# Editing a minibinder against an Impact N-terminal domain-containing protein

The target is an Impact N-terminal domain-containing protein from Mycoplasmatota, and the sequence used here may be just one domain of it.

Target sequence: MDELIIKKSRFISFVYLIKSKEHIKKVIDTLWLEHKKARHICYAFNFIDENGIINAGFNDDGEPKNTAGKAIYDIILLKKMSNVLVVTIRYFGGILLGAGGLIKAYRKSSSNAINSFIERG

The binding site is mostly loops, with contributions from strands and helices. It offers positive charges at Lys37, Arg39 and Arg90, nonpolar surfaces at Pro64, Phe92 and Leu102, and accessible backbone in the loop from Gly94 to Gly98. The binder is a 64-residue miniprotein with two helices.

Starting design: DVNYAAFSDEELADAVEQGLNDIKHVVRRKGVGGLDEDDWRDFAAILRQIPELVRLLRENARRQ

Modelled complex:
């Protein structure tokens, strides 16, 4: 489990291979059960489903619009990842970062998780 | 820990917005009756910081 701490806020990111939106729902539901004290569980994805249709999107989960899910999505595209769901969980750490700080943290945490995913093969 | 006096006006405003959004998000998700001790602790931390952020914004405006 890779954890990033920025100004006492904890950002924990996971990478999943996925093939359907149903799998995304199951992953997100499970993470909420496992991380009940998380303030936000944000995610982004792209994959090609069984019918060859491209599915891509993101979810900011109550963070300011286009700060969390969008940041993760941009990293998926930058690293040319395919058939993945990337999830970043944020715990409040007592210090307010602002939208700019949040964007940087989500980008860094998701980038680290993707790099680790690639290294594991 | 964090030196808010070093924040730009935009960074100060962003921090206020983040804090209020976090409270709003938790209340919307859990409802008032579903809030626990950890939720109230986080809210208290946010609410303690907002007056300082606003004070700094007002000080900066007066210097112009």
């Amino acid at each position: 489990m890779d954890e990033l701490i920025i100004k006492k806020s904890r950002f924990i990111s996971f990478v999943y291979l996925i093939k359907s939106k149903e799998h995304i729902k199951k992953v997100i539901d499970t993470l909420w059960l496992e991380h009940k004290k998380a303030r936000h569980i944000c995610y982004a994805f792209n994959f090609i489903d069984e019918n060859g249709i491209i599915n891509a999107g993101f979810n900011d989960d109550g963070e300011p619009k286009n700060t969390a899910g969008k940041a993760i999505y941009d990293i998926i595209l930058l690293k040319k990842m395919s058939n993945v769901l990337v999830v970043t969980i944020r715990y409040f750490g007592g210090i307010l970062l602002g939208a700019g700080g949040l964007i940087k943290a989500y980008r860094k945490s998701s980038s680290n998780a993707i790099n680790s995913f690639i290294e594991r093969g | 820990d964090v030196n808010y006096a070093a924040f730009s006006d935009e960074e100060l405003a962003d921090a206020v917005e983040q804090g209020l959004n976090d409270i709003k998000h938790v209340v919307r998700r859990k409802g008032v009756g579903g809030l626990d001790e950890d939720d109230w602790r986080d809210f208290a931390a946010i609410l303690r910081q907002i007056p300082e952020l606003v004070r700094l914004l007002r000080e900066n405006a007066r210097r112009q």

Every structure and effect described here is computed rather than measured, and rests on an assessment of the predicted interface. Each trial edits the current lead, meaning the best design so far, and is compared with it.

## Trial 1: D14L, N21D and D42A

With D14L, N21D and D42A, is binding to the target tightened or loosened?

Result: Seemingly neither, in the prediction, so the starting design remains the current lead. In the binder's first helix, Leu14 touches target Ala99 where Asp14 touched target Gly98, and position 21 goes from marginal contact to nothing steady. In the second helix, Ala42 stays against target Phe92 but gives up the salt bridge to target Arg39. Binder Asp22 switches its salt bridge from target Arg90 to Arg39, which may compensate.

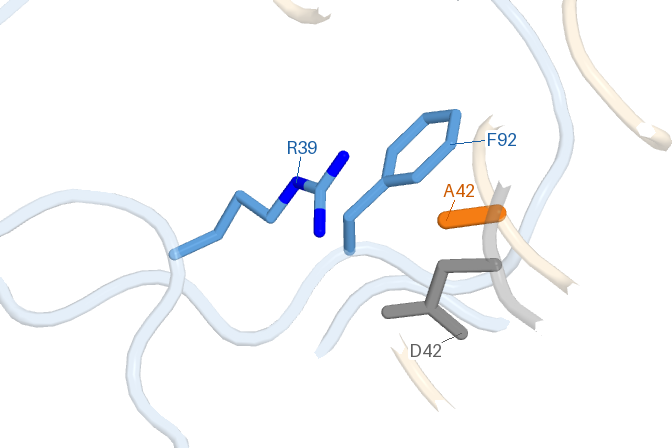
D42A beside target Arg39 and Phe92, with the old side chain in gray, the new one in orange and target residues in blue. These views use one predicted model apiece and draw its polar contacts as dashes; the text counts only contacts that most of the models share.

## Trial 2: D39S

Does the D39S variant bind the target less well than the current lead?

Result: No, it is predicted to bind about as well, and the edit is not kept. Binder Asp39, in the second helix, forms a salt bridge with target Arg39, which serine only grazes. That bridge appears dispensable, perhaps because binder Asp42 pairs with the same arginine.

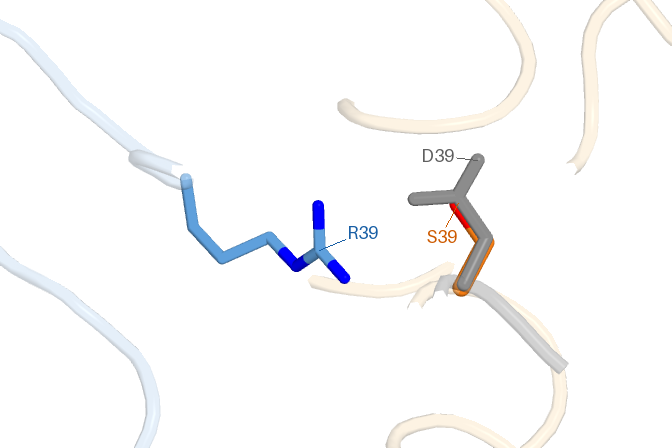
D39S beside target Arg39.

## Trial 3: F7W and Q18E

Are F7W and Q18E worth making?

Result: Probably, yes. A gain in binding is predicted, and both edits enter the current lead. In the binder's opening loop, Phe7 hardly reaches target Leu96, whereas the larger Trp7 rests on target Leu97. In the first helix, Glu18 keeps glutamine's hydrogen bonds to the backbone of target Leu97 and Gly98, and adds a salt bridge to Arg90 and contact with Pro64. The new charge pair plausibly outweighs repulsion from nearby target Glu63, though this trial cannot divide the credit between the edits.

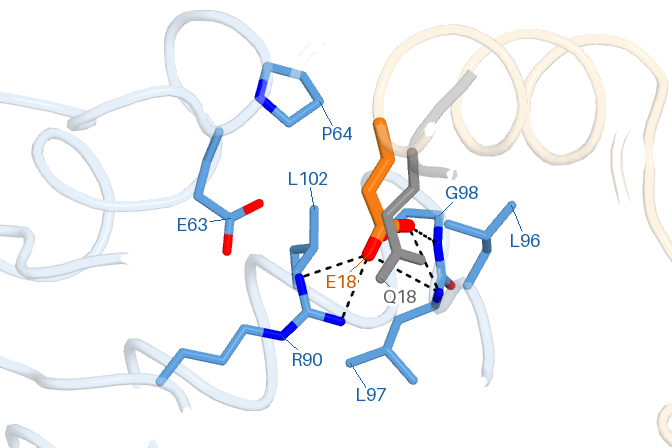
Q18E among target Glu63, Pro64, Arg90, Leu96, Leu97, Gly98 and Leu102.

## Trial 4: D22S, H25L and Q49M

Given D22S, H25L and Q49M, would the binder hold the target more firmly?

Result: No, less firmly, according to the prediction, and the current lead stands. Binder Ser22 loses aspartate's salt bridge to target Arg39 and hydrogen bond to His40. A turn along the helix, Leu25 cannot make histidine's hydrogen bonds to the backbone of target Arg39 and Asp61. Binder Met49 still touches target Leu96 but lacks glutamine's bonds to the Gly94 and Leu96 backbone. Each edit removes polar contacts, so any could contribute.

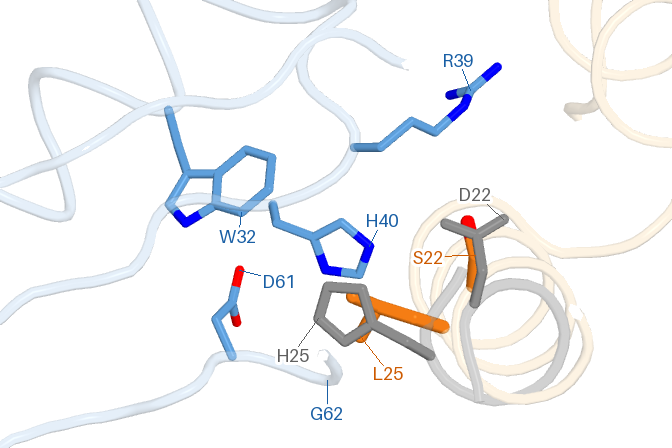
H25L and D22S with target Trp32, Arg39, His40, Asp61 and Gly62.

## Trial 5: N21L

Does N21L make a better binder, a worse one or an equivalent one?

Result: A better binder, as modelled, and it becomes the current lead. Binder Asn21 only brushes target Gly62 and Pro64, while leucine settles against the proline. Proline's ring is nonpolar, so covering it with a hydrocarbon side chain is a likely source of the gain. Leucine also generally suits a helix better than asparagine does.

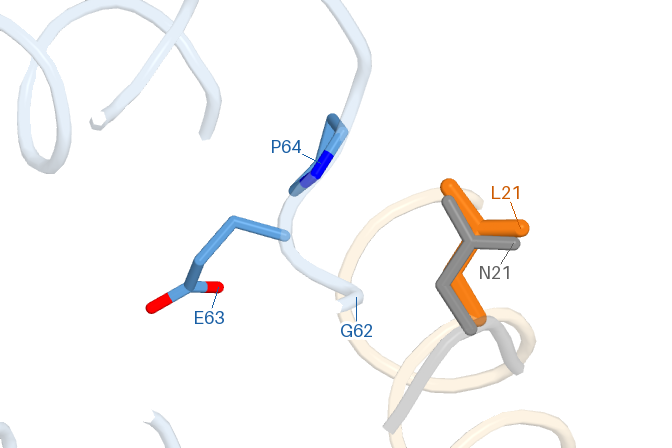
N21L beside target Gly62, Glu63 and Pro64.

## Trial 6: A15M, G19M and F43W

Do A15M, G19M and F43W compromise recognition of the target?

Result: Yes, predicted recognition is severely compromised, and the edits are dropped. Both methionines reach from the first helix onto target Leu96, which their small predecessors scarcely met. Binder Trp43, like the phenylalanine before it, hardly touches target Arg39. Meanwhile, binder Asp22 loses its hydrogen bond to target His40 and its packing against Arg39, and binder Gln49 no longer lies against target Leu96. The added bulk may disturb how the helices sit, but no single edit can be blamed.

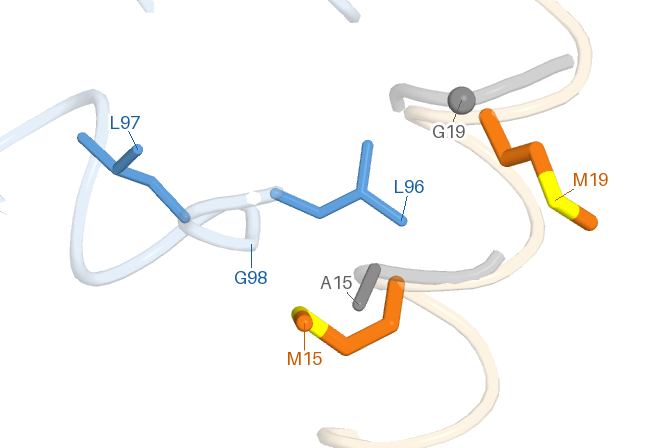
A15M and G19M beside target Leu96, Leu97 and Gly98.

## Trial 7: D22M

With D22M, does binding tighten or loosen?

Result: It tightens greatly, by the look of the prediction, and Met22 joins the current lead. Binder Asp22 has a salt bridge to target Arg39 and a hydrogen bond to His40. Methionine gives up those bonds, lies against both residues and also reaches target Phe92. Nearby, binder His25 gains a hydrogen bond to target Asp61 while losing contacts with Arg39 and His40. Despite its charge, this patch seems to reward nonpolar contact, which an arginine's carbon chain and aromatic rings can supply.

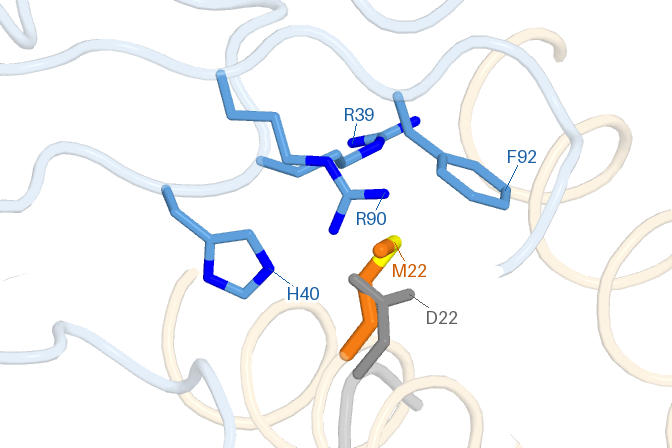
D22M among target Arg39, His40, Arg90 and Phe92.

## Trial 8: V2D and E18A

Does the variant with V2D and E18A bind less well than the current lead?

Result: Yes, it is predicted to bind less well, so neither edit is kept. Near the binder's N-terminus, Asp2 replaces valine's packing against target Lys7 with a salt bridge. Binder Ala18 retains only the contact with target Pro64, losing the Arg90 salt bridge, the backbone hydrogen bonds and the contacts with Leu96 and Leu102. Those losses are the likelier cause, although the edits are tested together.

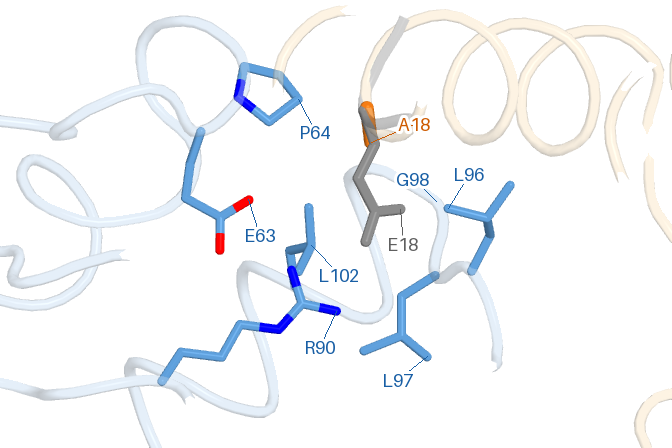
E18A among target Glu63, Pro64, Arg90, Leu96, Leu97, Gly98 and Leu102.

## Trial 9: M22Q and D42P

Would M22Q and D42P be worth adding to the binder?

Result: Probably not; binding is predicted to fall sharply, and the current lead is unchanged. Binder Gln22 hydrogen-bonds to target Arg39 and His40 and still meets Phe92, but puts a polar amide where methionine was. Binder Pro42 keeps contact with target Phe92 and loses the Arg39 salt bridge. Proline may also distort the second helix, where binder Asp38 loses its backbone hydrogen bond to target Arg39. Either edit could be costly.

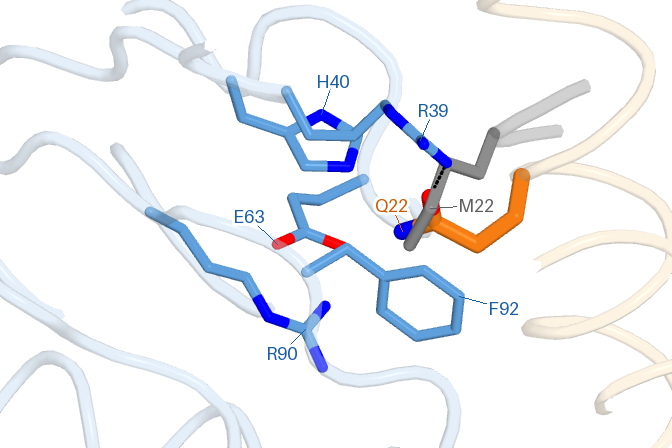
M22Q among target Arg39, His40, Glu63, Arg90 and Phe92.

## Trial 10: E10Q and M22N

Would a binder carrying E10Q and M22N grip the target more firmly?

Result: No, the computed grip is weaker, and both edits are set aside. Binder position 10 has no stable contact with the target in either form. Binder Asn22, shorter and more polar than methionine, only skims target Arg39, His40, Gly62 and Phe92. The lost packing is the natural suspect, though an indirect effect of E10Q is not excluded.

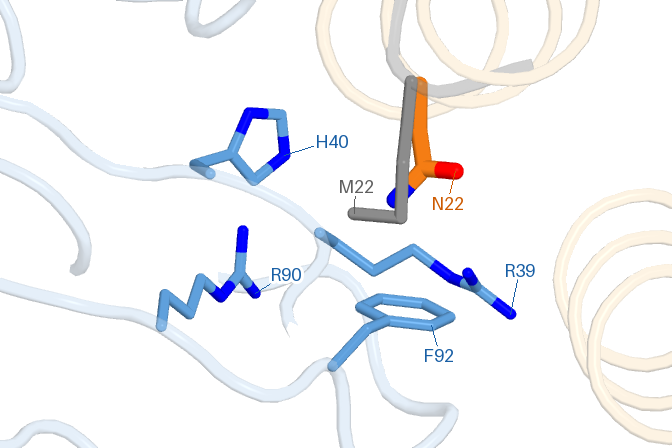
M22N among target Arg39, His40, Arg90 and Phe92.

## Trial 11: L12K, A13V and P51A

Taken together, do L12K, A13V and P51A give a better, worse or equivalent binder?

Result: A better binder is predicted, and all three edits pass into the current lead. Binder positions 12 and 13 lie in the first helix and 51 in the second, and none has a lasting target contact before or after. Elsewhere, binder Ala45 loses contact with target Gly94. The contacts do not explain the gain. Removing a proline may steady the second helix, but that is conjecture.

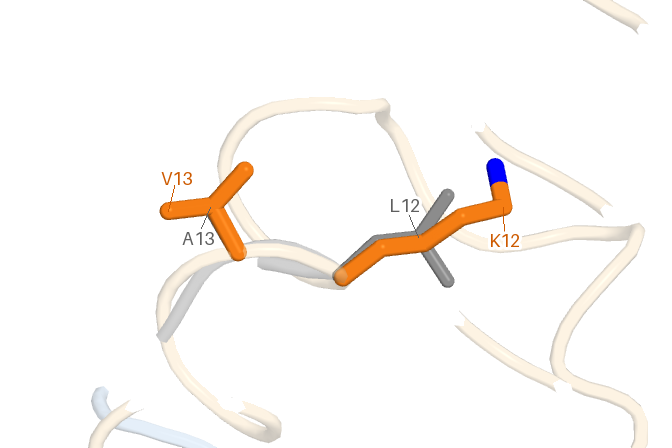
L12K and A13V, with no target residue close enough to be drawn.

## Trial 12: E17D

Does E17D compromise recognition of the target?

Result: No, modelled recognition is essentially unaffected, and the current lead keeps Glu17. This first-helix residue only grazes target Pro64, as does the shorter aspartate. The charge is preserved, and there seems to be little contact to lose.

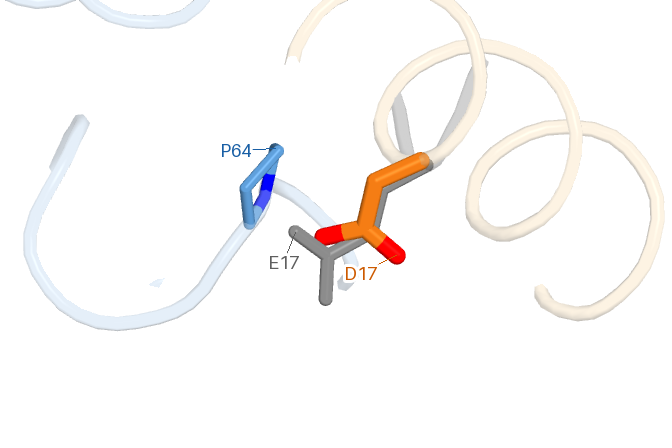
E17D beside target Pro64.

## Trial 13: D14I

Is binding tightened or loosened by D14I?

Result: Seemingly neither, as computed, so the edit is not carried forward. Binder Asp14 touches target Ala99. Isoleucine keeps that contact and adds target Pro64, which binder Glu17 now meets too. Extra contact need not help, perhaps because binder Glu18 and Leu21 already cover part of that proline.

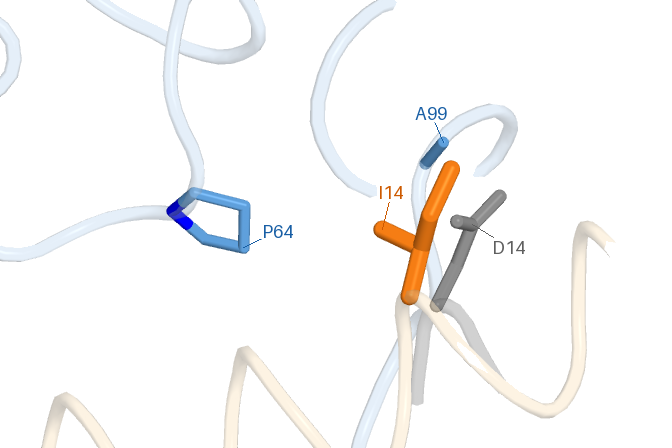
D14I beside target Pro64 and Ala99.

## Trial 14: I46V

Does the I46V variant bind less well than the current lead?

Result: No, it is expected to bind about as well, and Ile46 stays. Both side chains reach from the binder's second helix to target Phe92. Valine is one carbon smaller but still branched and nonpolar, which is apparently enough against this ring.

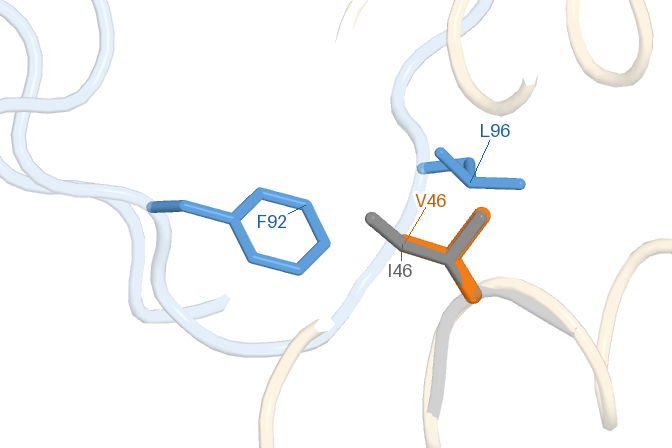
I46V beside target Phe92 and Leu96.

## Trial 15: D42L

Is D42L worth making?

Result: Probably not; a fall in binding is predicted, and Asp42 stays. Binder Leu42 lies against target Arg39 and Phe92 but cannot form aspartate's salt bridge. The arginine also loses its contact with binder Val26 and its backbone hydrogen bond with binder Asp38. Lost charge may not be the whole explanation, since alanine is tolerated here alongside the other edits of trial 1. In that variant binder Asp22 pairs with the arginine, which Met22 cannot do, and leucine's bulk may matter as well.

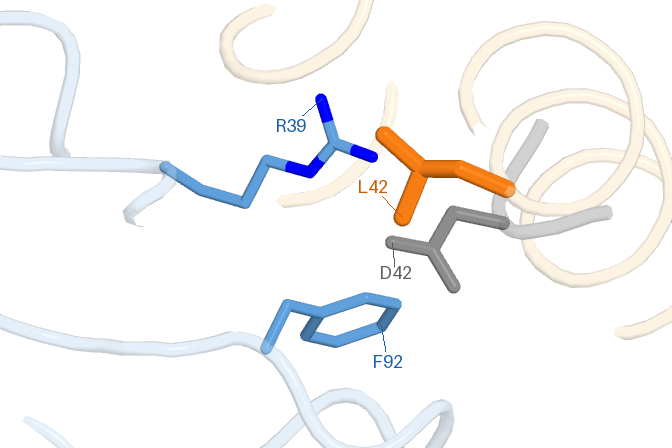
D42L beside target Arg39 and Phe92.

## Trial 16: M22L

With M22L, would the binder hold on more firmly?

Result: No, about as firmly as before in the prediction, so Met22 is retained. Leucine keeps methionine's contacts with target Arg39 and Phe92, though not with His40. This suggests that a sizeable nonpolar side chain against the arginine and phenylalanine matters more than methionine's particular shape.

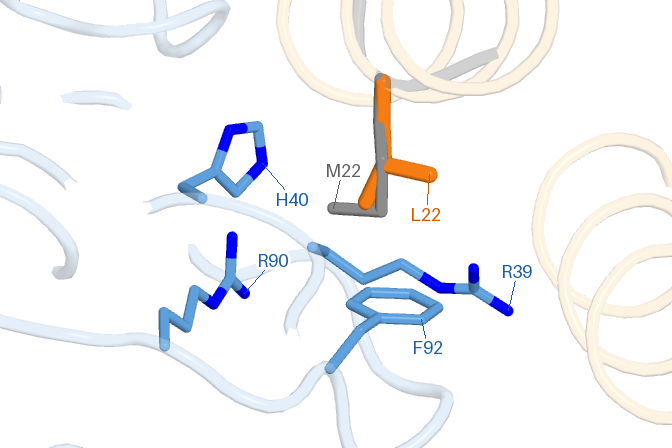
M22L among target Arg39, His40, Arg90 and Phe92.

## Trial 17: E18V

Does E18V leave the binder better, worse or equivalent?

Result: Worse, by prediction, and the current lead keeps Glu18. Valine touches target Pro64 and Leu102, but loses Leu96 and can neither pair with Arg90 nor hydrogen-bond to the Leu97 and Gly98 backbone. This single edit supports the reading of trial 8: a small nonpolar side chain seems unable to replace glutamate's reach and polar bonds.

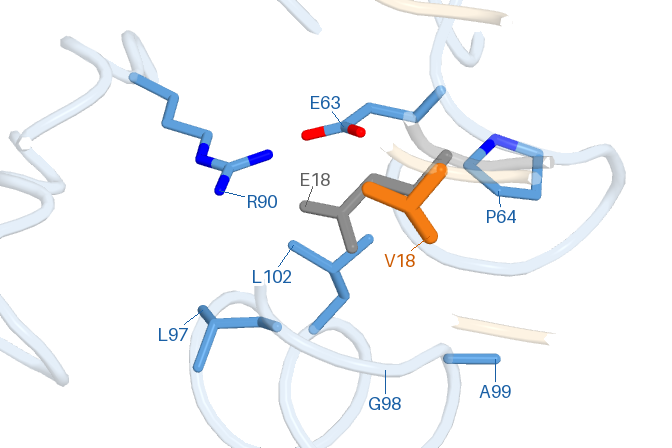
E18V among target Glu63, Pro64, Arg90, Leu97, Gly98, Ala99 and Leu102.

## The resulting design

The best design overall comes from trial 11 and carries F7W, L12K, A13V, Q18E, N21L, D22M and P51A. It is predicted to bind far better than the starting design, and its interface is modelled with confidence.

Final design: DVNYAAWSDEEKVDAVEEGLLMIKHVVRRKGVGGLDEDDWRDFAAILRQIAELVRLLRENARRQ

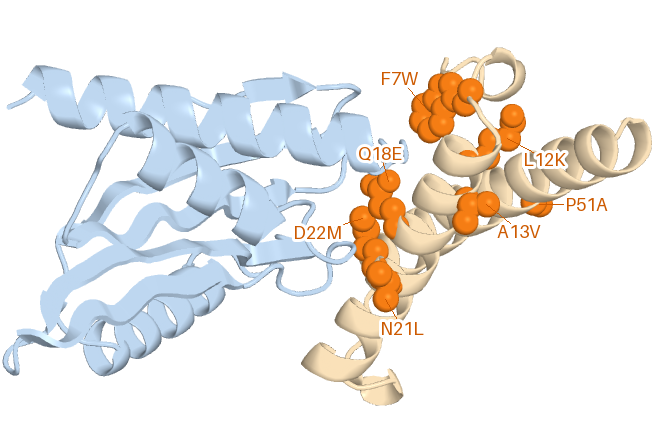
The whole final complex, with the target in pale blue, the binder in pale orange and side chains that differ from the start as orange spheres.

## What this target wants from a binder

The predictions favor a first helix that combines nonpolar packing with a polar anchor. Binder position 22 does best with methionine or leucine against target Arg39 and Phe92, and binder position 21 with leucine against target Pro64. The anchor is binder Glu18, which pairs with target Arg90 and bonds to the Leu97 and Gly98 backbone. Binder Trp7 against target Leu97 may help, as may the Lys12, Val13 and Ala51 set away from the interface, but none is tested alone.

In the second helix, the predictions favor keeping Asp42 opposite target Arg39, at least when binder position 22 is nonpolar. Isoleucine or valine serves at binder position 46. The hydrogen bonds of binder His25 and Gln49 look worth preserving, on the evidence of a combined edit, while binder positions 14, 17 and 39 tolerate the substitutions tried.

The changes to avoid in the binder, as far as the predictions show, are small nonpolar residues at 18 and leucine at 42. With less certainty about individual causes, they also disfavor polar residues at 22, proline at 42, and enlarging positions 15, 19 and 43 together.